The target is the plant protein BnaC04g15580D.

Target sequence: MSAQSEGNYAEALQNYYEAMRLEIDPYDRSYILYNIGLIHTSNGEHTKALEYYFRALERNPFLPQAFNNMAVICHYRDKQAIQQGDSEMAEAWFAQAAEYWKQAITLTPGNYIEAQNWLTITRRFE

Starting binder sequence: MTLKEVVEKYVALFEKAKDNEKAGLKVFKEALKVVDKMADEVQKAIDKAGGRKDEKLMLLKYKIRTAKYQFLRRQQIVYEKFSQ

Computed backbone of the complex, before any changes:
């Protein structure tokens, strides 16, 4: 996806929006929605990214990559909340990251070794 | 009923019904209806607050949507099991 790798997010998004308008296969639509989420993640637009990952999962709930990327976003917000001194929101984001990594691991055991290590160290496998 | 209680209830019901296609699909339909209603109620609260005010409501929305995917996966497994 050369437009995305060159930082031209607007062009890449427009191409995916057009492809989605034309595509009716639920799993192909889920792949398009997932890639729109990736673009928003790369652009730092985390709320938009999460929304597109959710929409992708509604069409294909067996998409571990979406759960993994959602977990990464939640973990990032956890660290931001810690830096802001908001321990309640930090714990909430932390728990949500753990949940999404558990979902990714459930779908593809043996992948996501880094997530498994994180869950073990933080004792969130319980 | 909390979201955790809803998930635990319907996961247990899915396991009891896993060898009966009609029963399993009925449990799935009921589970999705409950979760969709919970999501609608949270979305109404978010919209009323202007959609930007309460990260706790947004996280609750995310948790409800995440639980829906567990049910959707179980439905697909039932379809694949009995379509052979």
């Amino acid at each position: 996806m050369s437009a995305q790798s060159e930082g031209n997010y607007a062009e890449a998004l427009q191409n995916y929006y057009e492809a989605m308008r034309l595509e009716i296969d639920p799993y192909d639509r889920s792949y398009i929605l997932y890639n729109i989420g990736l673009i928003h993640t790369s652009n730092g637009e985390h709320t938009k990214a999460l929304e597109y990952y959710f929409r992708a999962l509604e069409r294909n709930p067996f998409l571990p990559q979406a759960f993994n990327n959602m977990a990464v976003i939640c973990h990032y917000r956890d660290k931001q909340a810690i830096q802001q001194g908001d321990s309640e929101m930090a714990e909430a984001w932390f728990a949500q990251a753990a949940e999404y990594w558990k979902q990714a691991i459930t779908l593809t055991p043996g992948n996501y070794i880094e997530a498994q290590n994180w869950l073990t160290i933080t004792r969130r496998f319980e | 009923m909390t979201l955790k209680e809803v998930v635990e209830k319907y996961v247990a019901l899915f396991e009891k019904a896993k060898d009966n296609e009609k029963a399993g699909l009925k449990v799935f339909k009921e589970a999705l209806k409950v979760v969709d209603k919970m999501a609608d109620e949270v979305q109404k609260a978010i919209d009323k607050a202007g959609g930007r005010k309460d990260e706790k409501l947004m996280l609750l929305k995310y948790k409800i949507r995440t639980a829906k995917y567990q049910f959707l996966r179980r439905q697909q497994i039932v379809y694949e099991k009995f379509s052979q």

All structures and outcomes here are computed predictions about the interface, and none has been checked by experiment.

We begin with the swap D54Q, in the binder's third helix, where the aspartate has no steady contact with the target. The swap is computed to be favorable, and this variant becomes the parent, the best design so far, on which we build. The glutamine has no steady partner either, but nearby binder R52 gains salt bridges to target D86 and E88 and rests against M89. Removing a negative charge may free that arginine to engage the acidic patch.

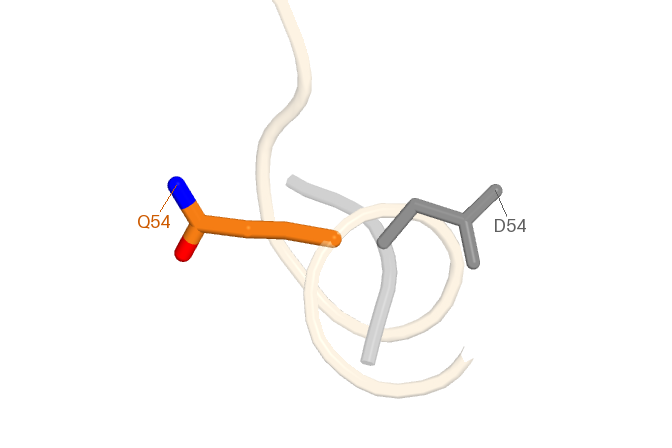
D54Q, with the old side chain in gray and the new in orange; target residues, blue in these close-ups, are too distant to appear here. These views use one predicted model apiece and draw its polar contacts as dashes; the text counts only contacts that most of the models share.

The next trial is F28L, in the binder's second helix, again at a residue with no regular target partner. It is computed to be favorable and joins the parent. The leucine also stays off the target, while binder T66 loses touch with target E99, and binder R73 with target L107. These contacts don't explain the gain.

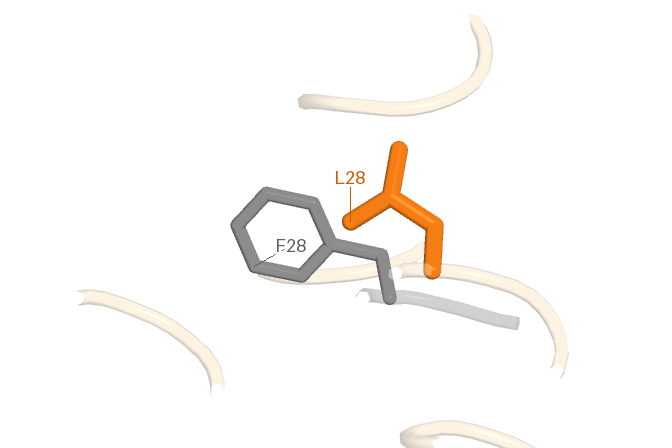
F28L, with no target residue near enough to draw.

Now take E55D. From here on, the swaps lie in the binder's third helix. This glutamate forms a salt bridge with target R77, lies against M89 and W93, and hydrogen bonds to W93. Shortening it is computed to be unfavorable, so E55 stays. The aspartate only grazes M89. Since the charge is unchanged, the likely problem is lost reach.

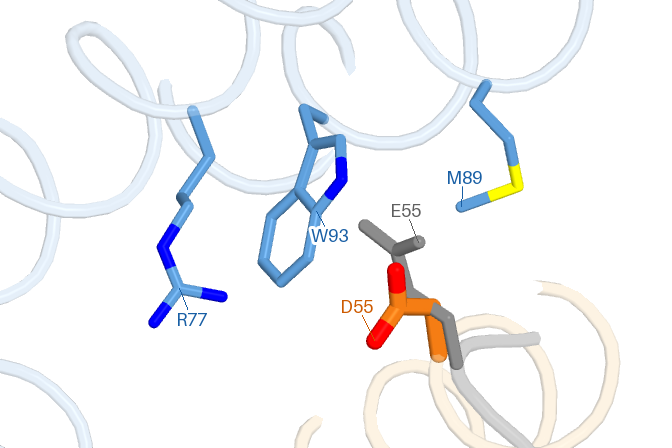
E55D beside target R77, M89 and W93.

With Y62V, we replace a tyrosine nestled against target L50, F54 and W93. The result is computed to be neutral, and the parent stands. Valine keeps W93 and meets Q96 and Y100, while other contacts shift: binder M58 reaches target R77, and binder K56 loses its salt bridge to target E88. A smaller hydrophobic group apparently finds comparable packing in this aromatic region.

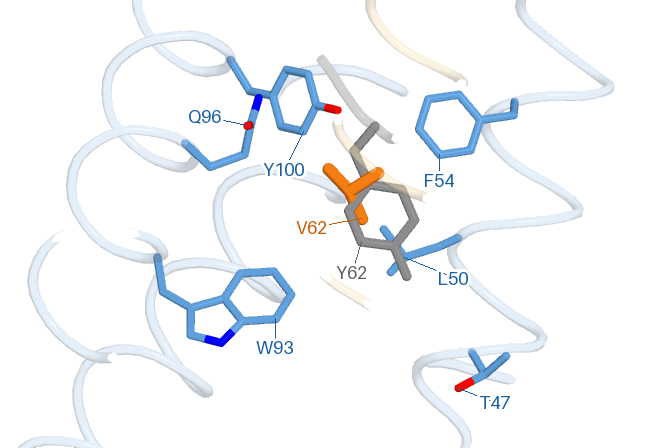
Y62V among target L50, F54, W93, Q96 and Y100.

Y62R changes the same tyrosine, with its contacts to target L50, F54 and W93. This trial is computed to be strongly unfavorable, and we keep Y62. The variant cannot be placed reliably on the target, so there are no new contacts to read. Burying a charge among those nonpolar side chains is probably too costly.

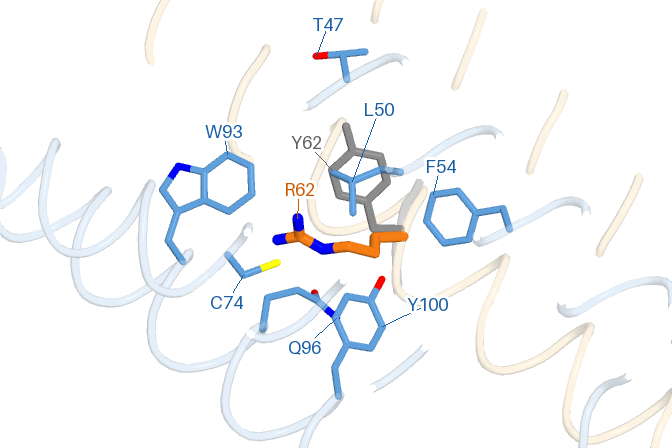
Y62R laid onto the parent's pose, near target L50, F54, W93 and Y100.

Farther along the helix comes R73G. The arginine lies across target P61 and F62, and hydrogen bonds to the P61 backbone and to Q103. Removing its side chain is computed to be unfavorable, and the swap is dropped. Glycine hardly reaches P61 or F62, which suggests that this target loop needs a substantial side chain to cover it. Glycine may also weaken the helix.

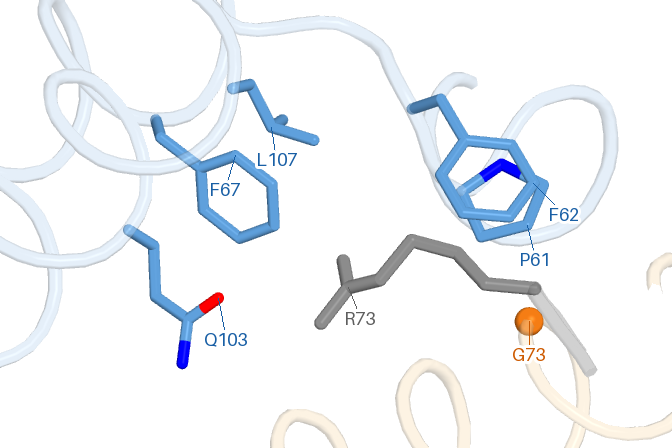
R73G with target P61, F62, Q103 and L107.

What about R73A, replacing the same partner of target P61, F62 and Q103? It too is computed to be unfavorable, leaving R73 in place. Alanine contacts F62, but P61 and the hydrogen bonds are lost. Because alanine suits helices well, insufficient bulk is a likelier shared explanation than backbone flexibility.

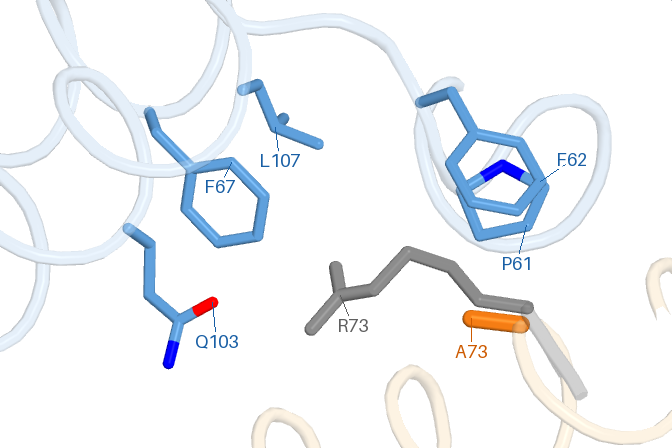
R73A facing target P61, F62 and Q103.

In K68L, the binder's lysine starts with a salt bridge to target E58. The swap is computed to be neutral and is not carried forward. Leucine merely brushes E58, so the bridge seems to contribute little, as is common for charge pairs that water can reach.

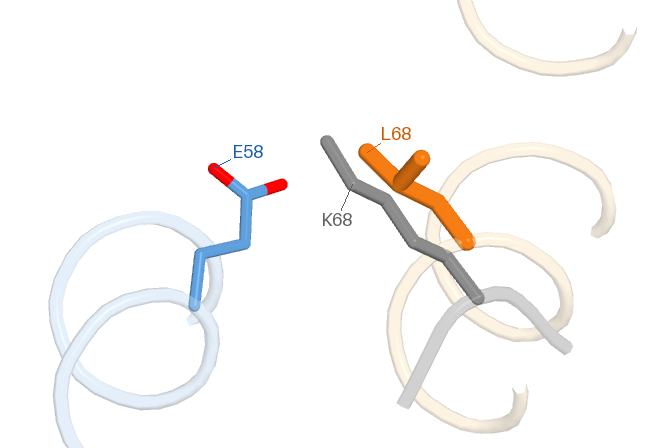
K68L next to target E58.

Next is L72F, at a leucine resting on target E58 and P61. The larger side chain is computed to make no real difference, so the parent keeps leucine. Phenylalanine touches the same residues. Meanwhile, binder Y69 shifts from target F54 and E58 toward P61, and binder Q70 gains a hydrogen bond to target Q103. The gains and losses may simply cancel.

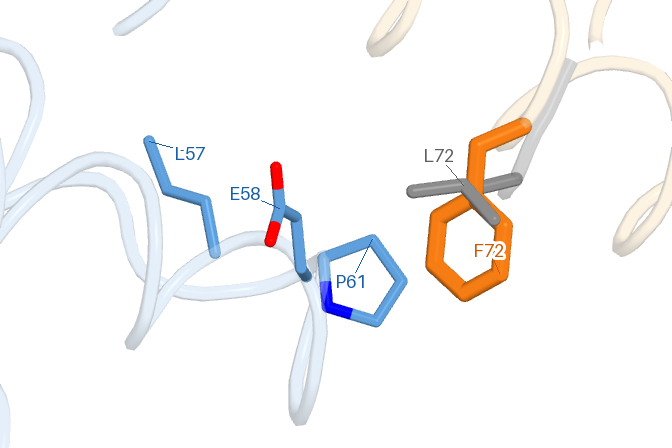
L72F alongside target L57, E58 and P61.

L59R takes us to a leucine seated against target A92, W93 and Q96. Here the swap is computed to be strongly unfavorable, and L59 stays. No dependable bound arrangement emerges for the variant. The likely reason is that a long, charged side chain fits poorly on a largely nonpolar patch where leucine can shed water cheaply.

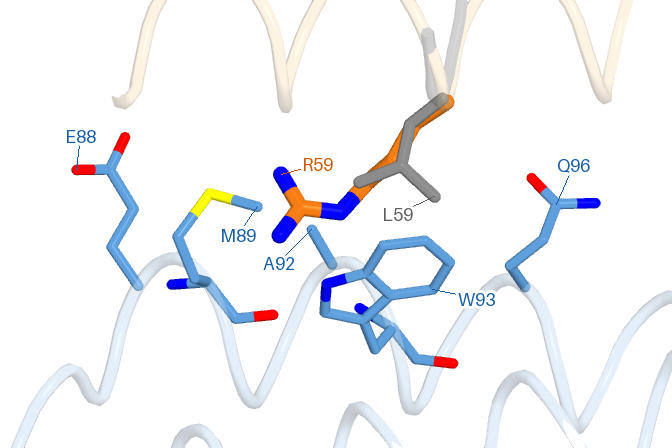
L59R laid onto the parent's pose, with target M89, A92, W93 and Q96.

Consider T66N. The threonine hydrogen bonds to target Y100 and sits against both Y100 and Q103. The effect is computed to be neutral, and the parent is unchanged. Asparagine makes only glancing contact with target F67, E99, Y100 and Q103, while binder K68 settles against target E58. The threonine's hydrogen bond therefore looks dispensable.

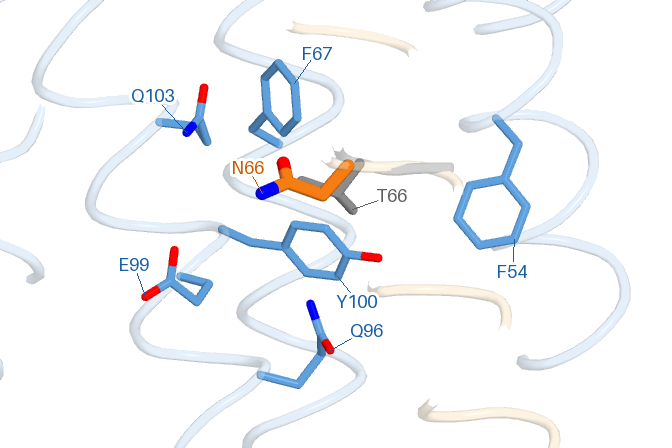
T66N near target F67, E99, Y100 and Q103.

R73I returns us to the arginine that covers target P61 and F62 and hydrogen bonds to P61 and Q103. This swap is computed to be neutral, so we retain arginine. Isoleucine loses those bonds but covers both loop residues, which glycine and alanine could not. That points to bulk mattering more than charge. There may also be compensation, as binder Q70 now bonds to target Q103, and binder Y69 to the backbone of target P61.

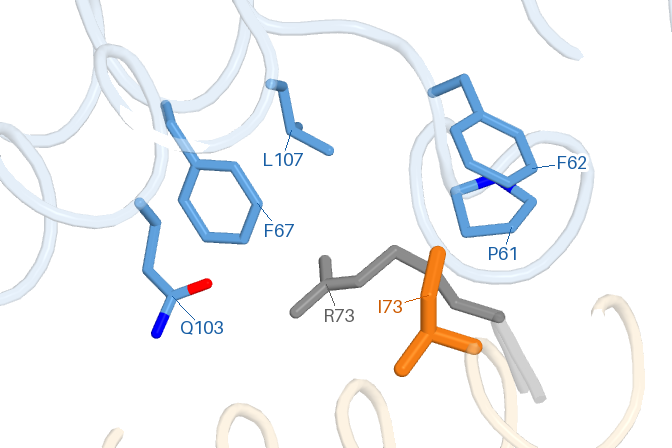
R73I against target P61, F62 and Q103.

One turn along, I77V trims an isoleucine that leans on target F62. The trial is computed to be neutral, and I77 remains. Valine scarcely meets the ring, suggesting that this contact near the end of the interface adds little.

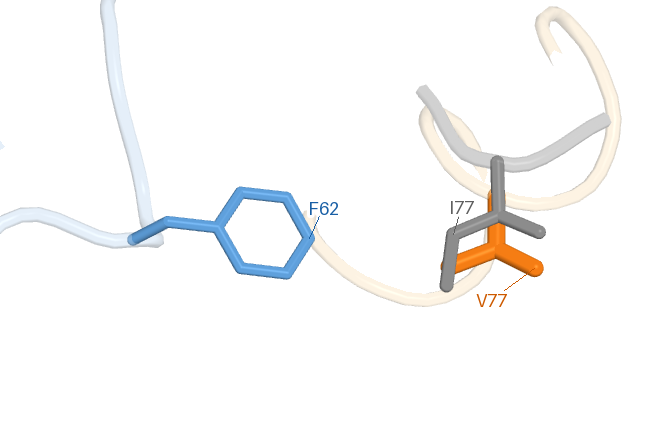
I77V beside target F62.

With E55Y, we revisit the glutamate that pairs with target R77 and contacts M89 and W93. Tyrosine is computed to be about equivalent and is not adopted. It gives up the salt bridge and the hydrogen bond to W93, yet still lies against M89 and W93. Set beside the aspartate result, this suggests that reaching those nonpolar surfaces matters more than carrying a negative charge.

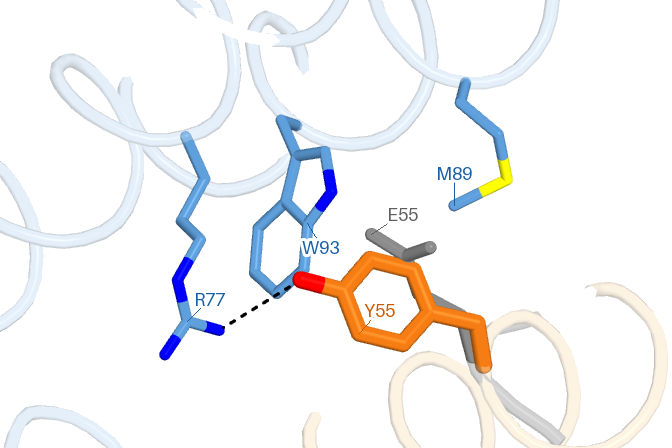
E55Y with target R77, M89 and W93.

Now for Y69V. The tyrosine touches target F54, L57, E58 and F67, and hydrogen bonds to the F54 backbone. The swap is computed to be favorable, giving us a new parent. Valine sits against target L57, P61 and F67, all nonpolar. Binder K68 also gains packing against target E58, and binder R73 regains target L107. A compact hydrophobic group may fit this spot more easily and let its neighbors settle.

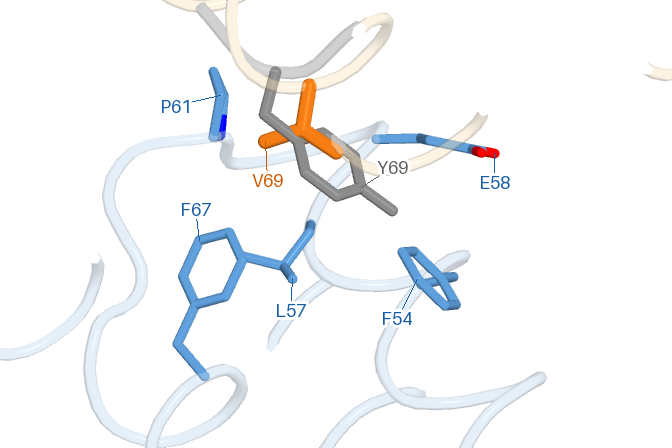
Y69V among target F54, L57, E58, P61 and F67.

On that parent we try Q76Y, where the glutamine contacts target F62. The change is computed to be neutral and is left out. Tyrosine meets the same residue, so an aromatic partner for F62 apparently offers no advantage at this position.

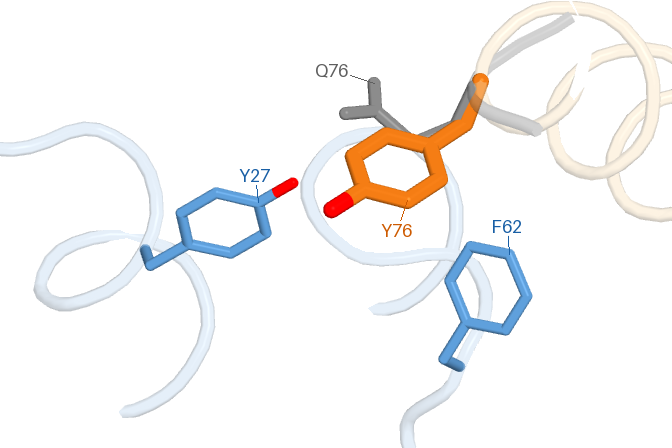
Q76Y near target Y27 and F62.

R52D reverses the charge of the binder arginine that bridges to target D86 and E88 and rests on M89. The reversal is computed to be neutral, and the parent keeps R52. Aspartate has no steady target contact, and binder M58 loses target T47. The contacts don't explain why so much can be given up. This also cautions us against crediting the D54Q gain to the R52 salt bridges alone.

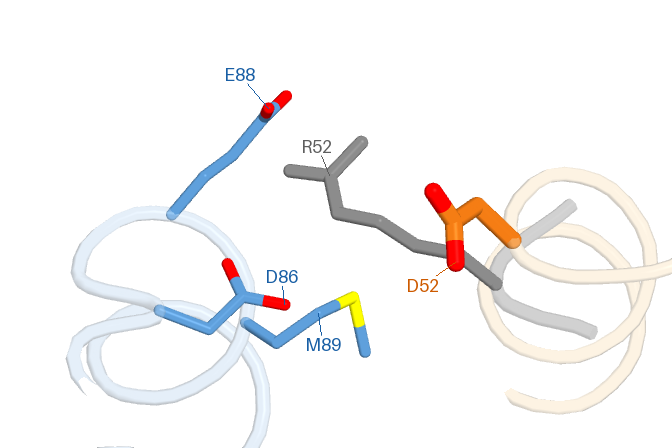
R52D with target D86, E88 and M89.

The best design overall is therefore F28L+D54Q+Y69V. It is computed to be far more favorable than the start, with a confidently predicted interface.

Final binder sequence: MTLKEVVEKYVALFEKAKDNEKAGLKVLKEALKVVDKMADEVQKAIDKAGGRKQEKLMLLKYKIRTAKVQFLRRQQIVYEKFSQ

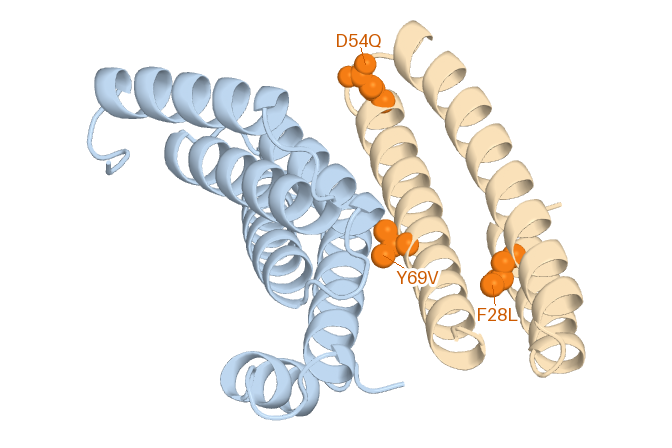
The final complex, with the target in pale blue, the binder in pale orange and the side chains of F28L+D54Q+Y69V as orange spheres.

So what does this target want from a binder? The predictions favor a helix that lays nonpolar side chains along its hydrophobic surface. Binder positions 59 and 62, around target W93, appear central: leucine suits 59, and either tyrosine or valine suits 62. At binder 69, compact valine is preferred to tyrosine against target L57, P61 and F67. Binder 73 needs enough bulk to cover target P61 and F62, as arginine or isoleucine provides, and binder 55 needs the reach of glutamate or tyrosine to meet target M89 and W93.

Away from direct contact, the predictions favor the binder's Q54 and L28, for uncertain reasons. They are indifferent to the swaps tried at binder 52, 66, 68, 72, 76 and 77, even where a salt bridge or hydrogen bond disappears. They argue against aspartate at 55, against glycine or alanine at 73, and most strongly against arginine at 59 or 62.